User: The target is a haloacid dehalogenase from Candidatus Amesbacteria: MTQAFIFDLSYTLLFPKDDNYSSVLNDLYRSLSGSRENYDFWEFFKLNHELLDIIGALKPRYPLYVFTSGSIHENPVLKVILDQYFTQVFSAQKDNLPKDKSASYIYLSRIIALRPNEILFIDDQPANITAASAAGINAVLYGSFDKIKKYLSVFMK

The starting minibinder is: LEGLSPSERTELARRERAKLFEDVLELVKSQRASARRAEAAGDPETEAKARGRARFLYDYARAEFPEFEERLAQ

Here is the predicted structure of the unmutated complex.
């Protein structure tokens, strides 16, 4: 029985504002941060508000987590929002936990203090889904909001 | 999987366990390397966290994969 949820950040919860941008989102973030000047984060990025609404409905019943590749979650305006929804944000880069290796998900299940099969993981990349599944985690590919909404609906009353 | 005999399912499961074990062992080594780099850089907090992750993963591998105990001794 699912007891916790882990969500990817890039191309799951956070998207480029420019719909034509399809490259690595953490590279865009690093490029903007490297210019060091005060930029409006929401000029370049947008949140998946529909998914966050569902996540907000899950929050009273379930611990919720993010597992991200890089450091974009540390941006102050994004961090304030993530802290409203999530118990903890894990970073592959900061903690040397590669998202495409099953051992990383074994470690996360320990930190969350749940068996892998009690965790639902949602990520847009098939390699990460494969790695989480190999560790025994219930992993679902984020392809569209409509499909994920249907899947998550069973956990809402 | 549904077309597999019982012996074929057993062999597949053994291979999947071996792959998981190798992934865990590789991450142990990677965490130890991170700890050594943090030590050389004078960063004791990062070093302690990496050594803690390596120890947890090593202990996990010993407990969950007794068939690979000799591999862990290396």
């Amino acid at each position: 029985m699912t007891q916790a949820f882990i969500f990817d950040l890039s191309y799951t919860l956070l998207f480029p504002k420019d719909d034509n941008y399809s490259s690595v989102l953490n590279d865009l973030y690093r490029s903007l941060s490297g210019s060091r000047e005060n930029y409006d984060f929401w000029e370049f990025f947008k949140l998946n508000h529909e998914l966050l609404d569902i996540i907000g409905a899950l929050k009273p019943r379930y611990p919720l987590y993010v597992f991200t590749s890089g450091s974009i979650h540390e941006n102050p305006v994004l961090k304030v929002i993530l802290d409203q929804y999530f118990t903890q944000v894990f970073s592959a880069q900061k903690d040397n936990l590669p998202k495409d290796k099953s051992a990383s998900y074994i470690y996360l299940s320990r930190i969350i203090a749940l068996r892998p099969n009690e965790i639902l993981f949602i990520d847009d990349q098939p390699a990460n889904i494969t790695a989480a599944s190999a560790a025994g985690i219930n992993a679902v590919l984020y392809g569209s909001f409509d499909k994920i909404k249907k899947y998550l609906s069973v956990f809402m009353k | 999987l549904e077309g597999l005999s019982p012996s074929e399912r057993t062999e597949l499961a053994r291979r999947e366990r071996a792959k998981l074990f190798e992934d865990v062992l590789e991450l142990v080594k990677s965490q130890r390397a991170s700890a050594r780099r943090a030590e050389a850089a004078g960063d004791p907090e990062t070093e302690a966290k990496a050594r803690g992750r390596a120890r947890f993963l090593y202990d996990y591998a010993r407990a969950e994969f007794p068939e690979f105990e000799e591999r862990l001794a290396q």

Expert: Every structure and binding outcome here is a prediction, with no experiment behind it.

User: Would swapping the starting design for D23W+Y60L improve predicted binding?

Expert: No, it is a large setback. In the parent sequence, binder Asp23 hydrogen-bonds to target Ser102, and binder Tyr60 rests against target Ile106. The variant cannot be placed reliably. Losing the small hydrogen-bond acceptor or the aromatic ring could be responsible.

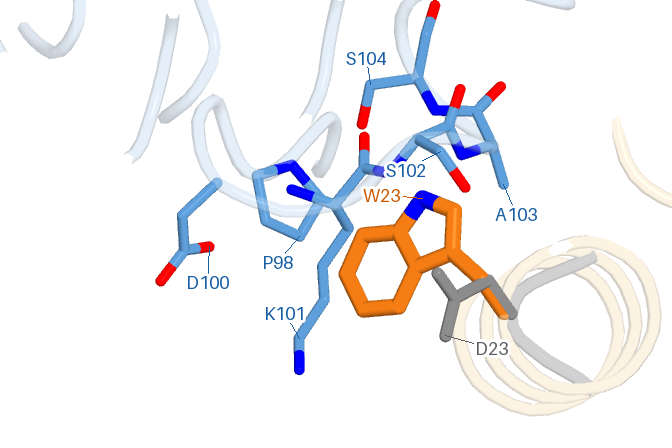
D23W overlaid on the earlier pose near target Lys101, Ser102 and Ala103, with the old side chain gray, the new orange and target residues blue. These views use one predicted model apiece and draw its polar contacts as dashes; the description keeps to bonds found in a majority of the models.

User: Is S30P predicted to bind more strongly?

Expert: No, it appears to bind far more weakly. Binder Ser30 hydrogen-bonds to target Asn96, whereas the variant has no dependable docking position. Proline removes the hydroxyl and probably distorts the first helix.

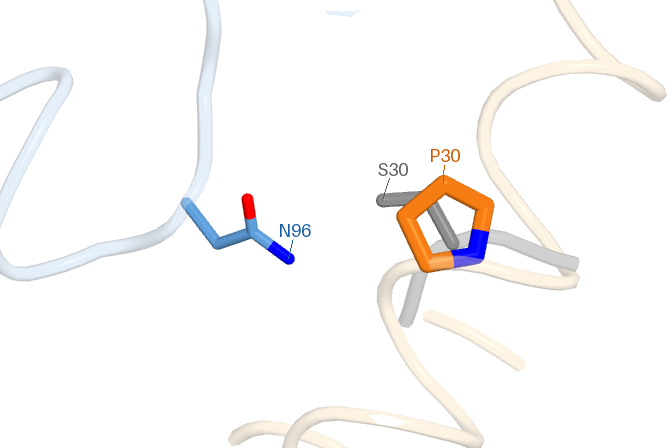
S30P beside target Asn96.

User: Would S30N+Q31N hurt the binder's modelled grip?

Expert: Yes, severely. Binder Ser30 bonds to target Asn96, and binder Gln31 to the backbone of target Asp95 and Asn96. No convincing complex emerges with the asparagines. Both remain polar, suggesting that reach and geometry matter here.

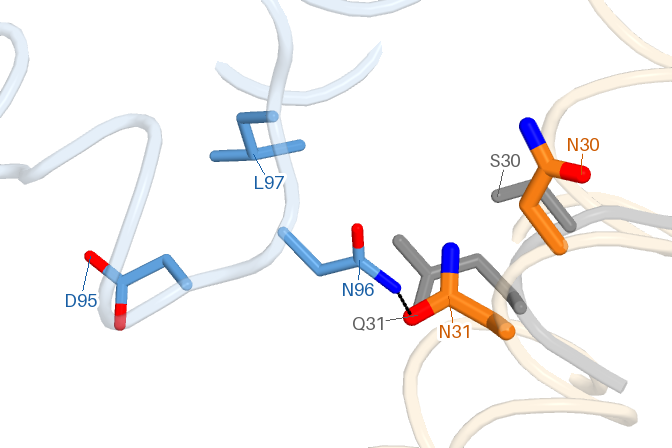
S30N+Q31N near target Asp95, Asn96 and Leu97.

User: Claim: E16R+F56Y is a better predicted binder than the parent sequence. Agree or disagree?

Expert: Agree, and it becomes the parent sequence. Binder Tyr56, on the second helix, lies against target Tyr107 and Arg110 as phenylalanine did. Binder position 16 makes no steady contact before or after, while binder Lys19 now approaches the like-charged target Lys101. These contacts do not explain the gain.

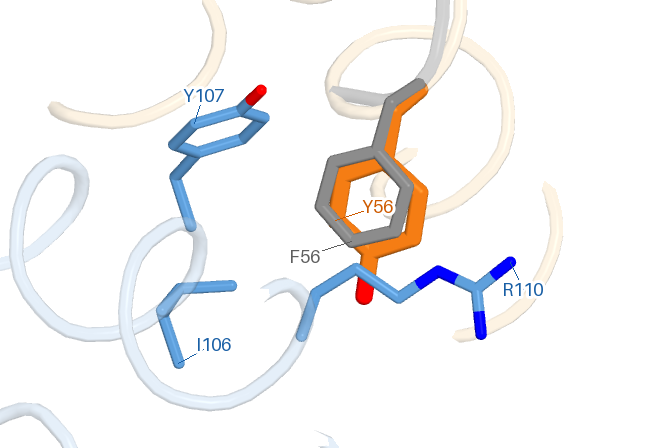
F56Y with target Ile106, Tyr107 and Arg110.

User: How does V24F+Q31E alter recognition of the target?

Expert: Predicted recognition worsens sharply, leaving no trustworthy arrangement. Binder Val24 touches target Ala103, where phenylalanine may be too bulky. Glutamate also cannot donate the hydrogen bonds that binder Gln31 can offer the target's backbone. Either substitution could be at fault.

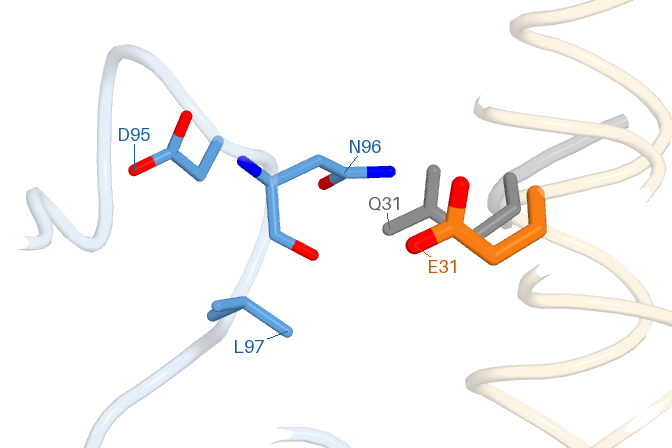
Q31E near target Asp95, Asn96 and Leu97.

User: Would trading the parent sequence for L27F+S30L improve our hit?

Expert: No, it is a predicted setback. Binder Phe27 keeps the contact with target Ala103 and adds Leu97, but binder Leu30 gives up serine's hydrogen bonding to target Asn96. Binder Gln31 trades its bond to target Asp95 for another to Asn96, binder Val24 leaves target Ala103, and binder Leu57 gains target Ile106 and Tyr107. The added packing apparently cannot offset the losses.

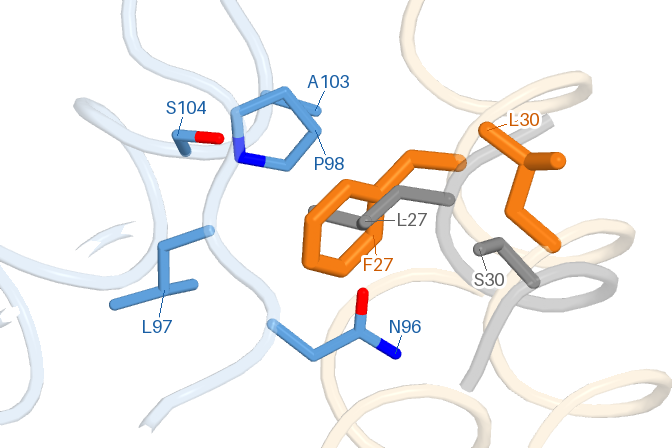
L27F+S30L with target Asn96, Leu97 and Ala103.

User: Is V24I+R53Y expected to bind more strongly?

Expert: No, it looks much weaker. Binder Arg53 forms a salt bridge and a backbone hydrogen bond with target Asp95 and leans on target Tyr107. The variant's placement is uncertain. Tyrosine's rigid ring may fit poorly, or binder Ile24 may crowd target Ala103.

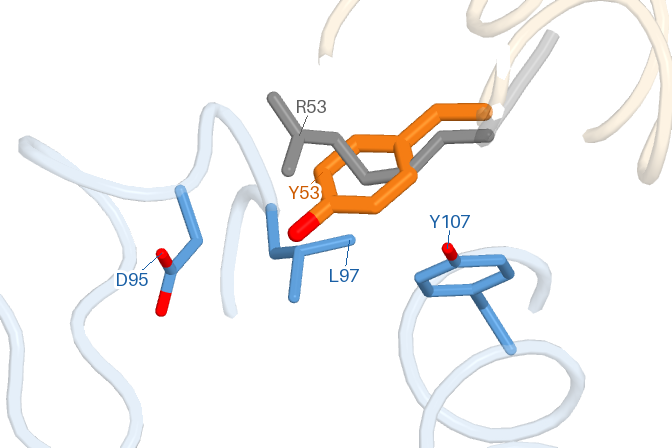
R53Y near target Asp95, Leu97 and Tyr107.

User: Would S34R hurt the predicted grip?

Expert: Yes, greatly. Binder Ser34 hydrogen-bonds to target Asn96, and with arginine no reliable complex is found. This parent sequence seems unable to accommodate the long, positive side chain.

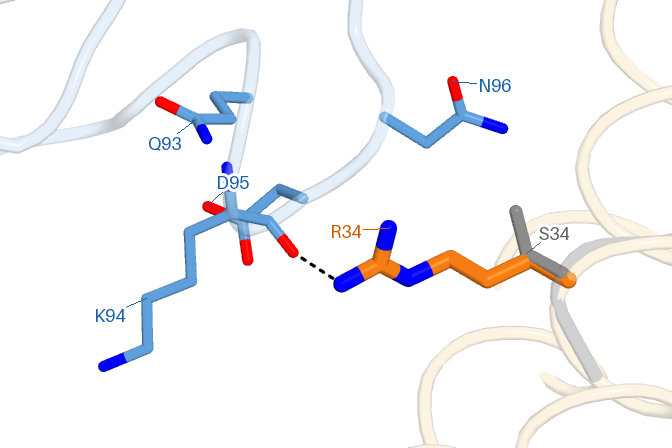
S34R beside target Lys94, Asp95 and Asn96.

User: Claim: L20Q+L57I is predicted to outbind the parent sequence. Agree or disagree?

Expert: Disagree; it comes out far worse, with no clear binding mode. Binder Leu20 only grazes target Ser102, Ile106 and Ala134, and binder Leu57 brushes target Ala103, Ile106 and Tyr107. A polar amide or altered branching might disturb this packing, or that between the binder's own helices.

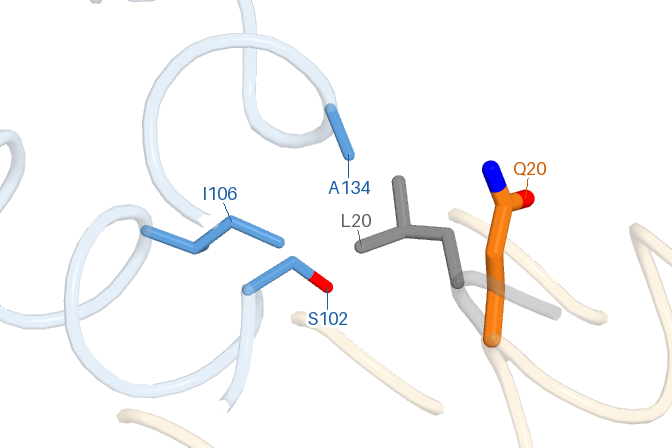
L20Q near target Ser102, Ile106 and Ala134.

User: How does R37E+R53I change the way the binder recognises the target?

Expert: Predicted recognition improves, making this the parent sequence. Binder Ile53 keeps arginine's contact with target Tyr107 but releases Asp95, which now forms a salt bridge with binder Lys49. Binder Leu57 gains target Ile106, while binder Ser30 loses its backbone bond to target Asn96. A hydrophobic residue seems to suit position 53 when a neighbour supplies the charge. Binder position 37 has no steady contact either way, but its contribution cannot be separated.

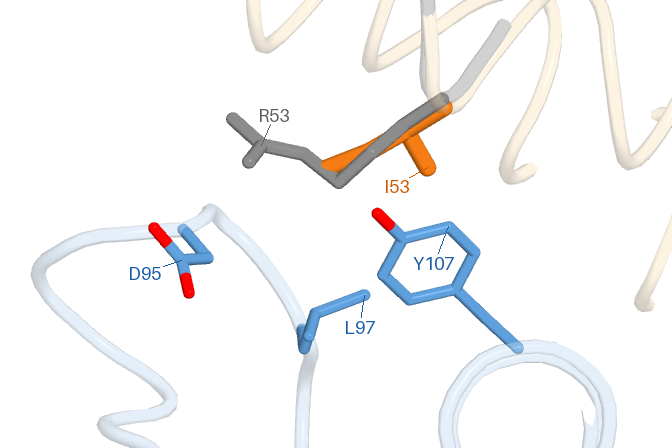
R53I with target Asp95, Leu97 and Tyr107.

User: Would switching to K49H+Y60L improve our hit?

Expert: No, a major setback is predicted, without a credible docked structure. Histidine, shorter and mostly neutral, probably cannot replace binder Lys49's salt bridge to target Asp95. Binder Tyr60's ring against target Ile106 also goes, as in round one, though neither round isolates it.

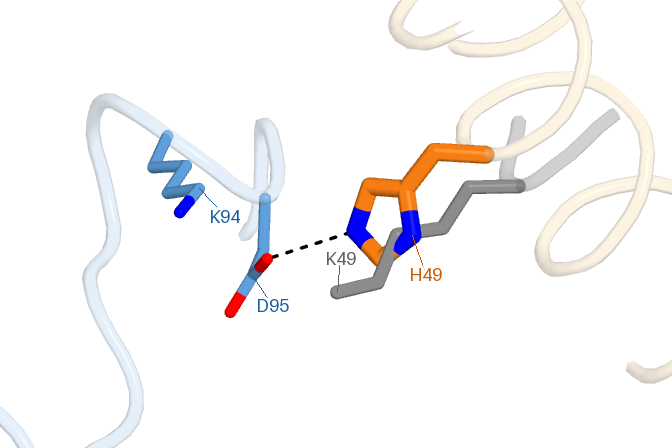
K49H beside target Lys94 and Asp95.

User: On the current parent sequence, is S34R predicted to bind more strongly?

Expert: No, it appears comparable and is not kept. Binder Arg34 replaces serine's bond to target Asn96 with bonds to the backbone of target Lys94 and Asp95, and lies along Asp95 and Asn96. The contrast with round eight points to context: removing binder Arg37 and Arg53 may make a new positive charge tolerable.

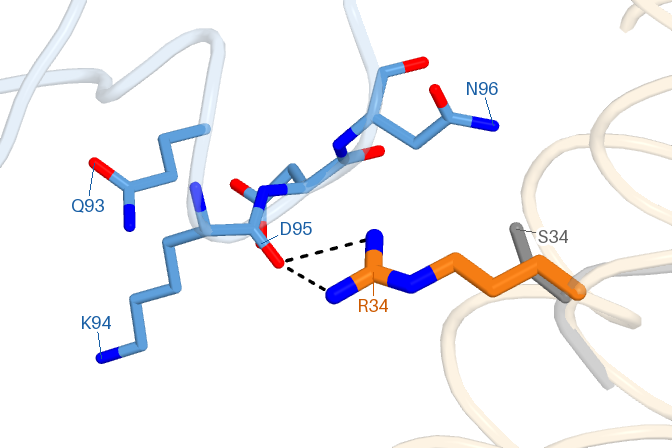
S34R with target Lys94, Asp95 and Asn96.

User: Would I53V+L57F hurt the computed grip?

Expert: Yes, badly. Binder Ile53 meets target Tyr107 and binder Leu57 meets target Ile106, but the variant finds no convincing fit. Both substitutions stay hydrophobic, so shape probably matters: valine may fall short, or phenylalanine may crowd the patch.

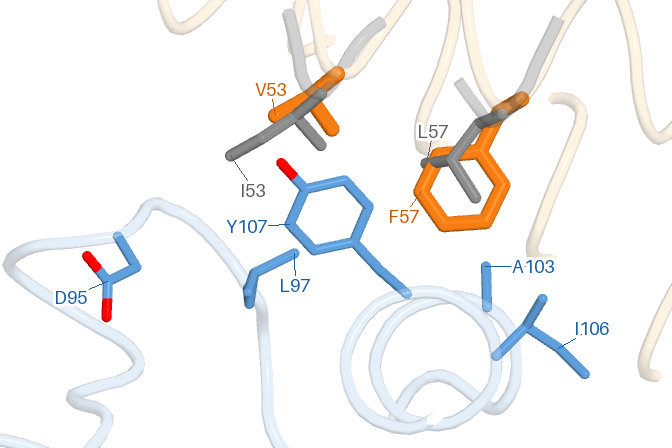
I53V+L57F near target Ala103, Ile106 and Tyr107.

User: Claim: Q31H+I53F should bind better in the predictions. Agree or disagree?

Expert: Disagree; it fares much worse, and its position on the target is unresolved. Histidine may miss binder Gln31's bonds to the backbone of target Asp95 and Asn96. Phenylalanine may fit poorly beside target Tyr107, echoing R53Y, although both rings arrive with another substitution.

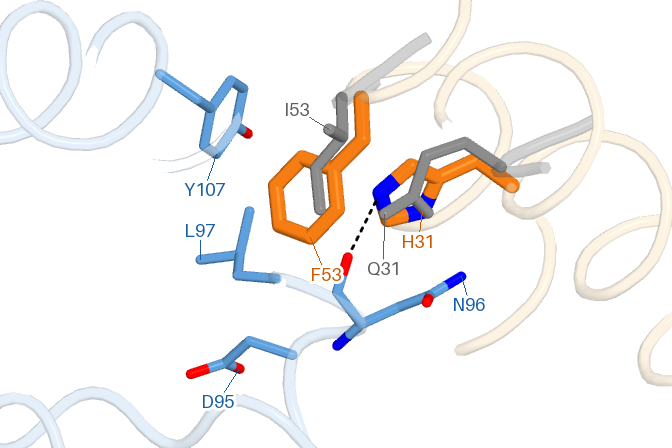
Q31H+I53F with target Asp95, Asn96 and Tyr107.

User: How does L27I alter recognition?

Expert: Predicted recognition is essentially unchanged, so the parent sequence stays. Binder Ile27 retains target Ala103 and adds Pro98 and Lys101. Binder Glu26 gains a salt bridge to target Lys101, and binder Leu57 reaches target Ala103. Extra contacts need not make a better design.

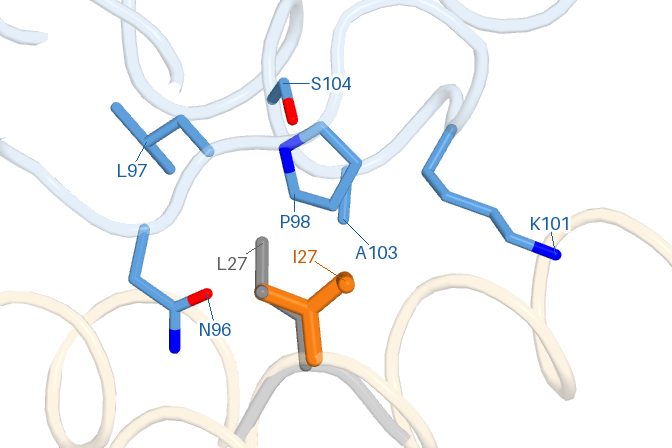
L27I near target Pro98, Lys101 and Ala103.

User: Would replacing the parent sequence with V24L improve our hit?

Expert: Yes, it is a predicted improvement and is carried forward. Binder Leu24 touches target Ala103, as valine did. Binder Arg16 now meets target Ser133 and Ala134, and binder Lys19 bonds to the backbone of target Asp100, while binder Tyr56 leaves target Tyr107. Leucine's longer reach and greater helix preference may seat the first helix better.

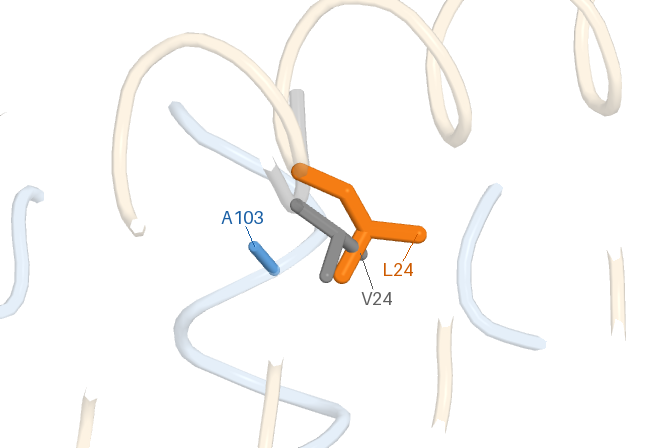
V24L beside target Ala103.

User: Is R16V predicted to bind more strongly?

Expert: No, it appears weaker. Binder Arg16 spans target Ser133 and Ala134, whereas valine reaches only Ala134. Binder Tyr56 regains target Tyr107, evidently without compensating. Arginine's length or its better fit to a helix probably helps.

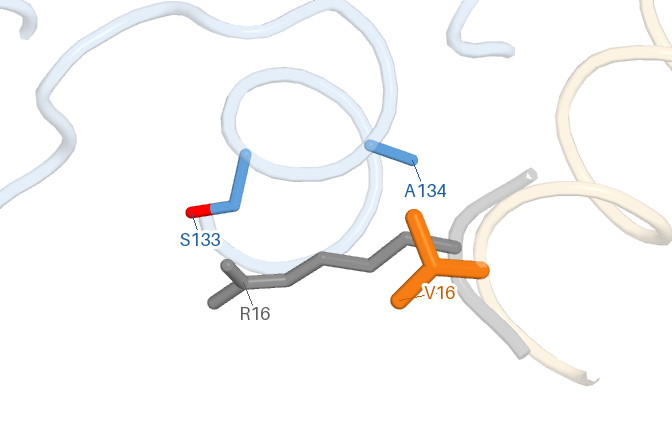
R16V with target Ser133 and Ala134.

User: Which design is best overall, and what does this target want?

Expert: The best carries E16R+V24L+R37E+R53I+F56Y and is predicted to bind far better than the start, with a confidently modelled interface: LEGLSPSERTELARRRRAKLFEDLLELVKSQRASAREAEAAGDPETEAKARGIARYLYDYARAEFPEFEERLAQ

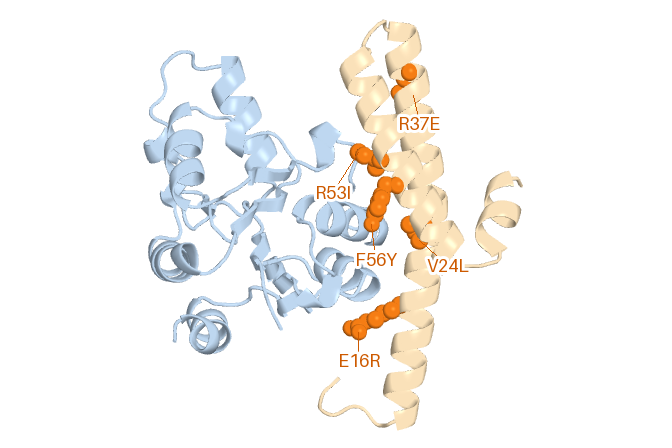
The final complex, with the target pale blue, the binder pale orange and side chains that differ from the start as orange spheres.

On the binder's first helix, the predictions favor well-placed hydrogen bonding: Asp23 to target Ser102, small serines at 30 and 34 to target Asn96, and Gln31 to the backbone of target Asp95 and Asn96. They also favor aliphatic packing, with binder Leu20 against target Ile106, and binder Leu24 plus leucine or isoleucine at 27 against target Ala103. The long binder Arg16 extends the interface to target Ser133 and Ala134.

On the second helix, they favor a positive Lys49 for target Asp95, aliphatic Ile53 and Leu57 for target Tyr107 and Ile106, and tyrosines at 56 and 60 for target Arg110 and Ile106.

They argue against proline at binder position 30 and valine at 16, while arginine at 34 is neutral at best. With less certainty, because the substitutions come in pairs, they discourage replacing binder Asp23, Gln31, Lys49 or Tyr60, making position 20 polar, or putting aromatic rings at 24, 53 or 57.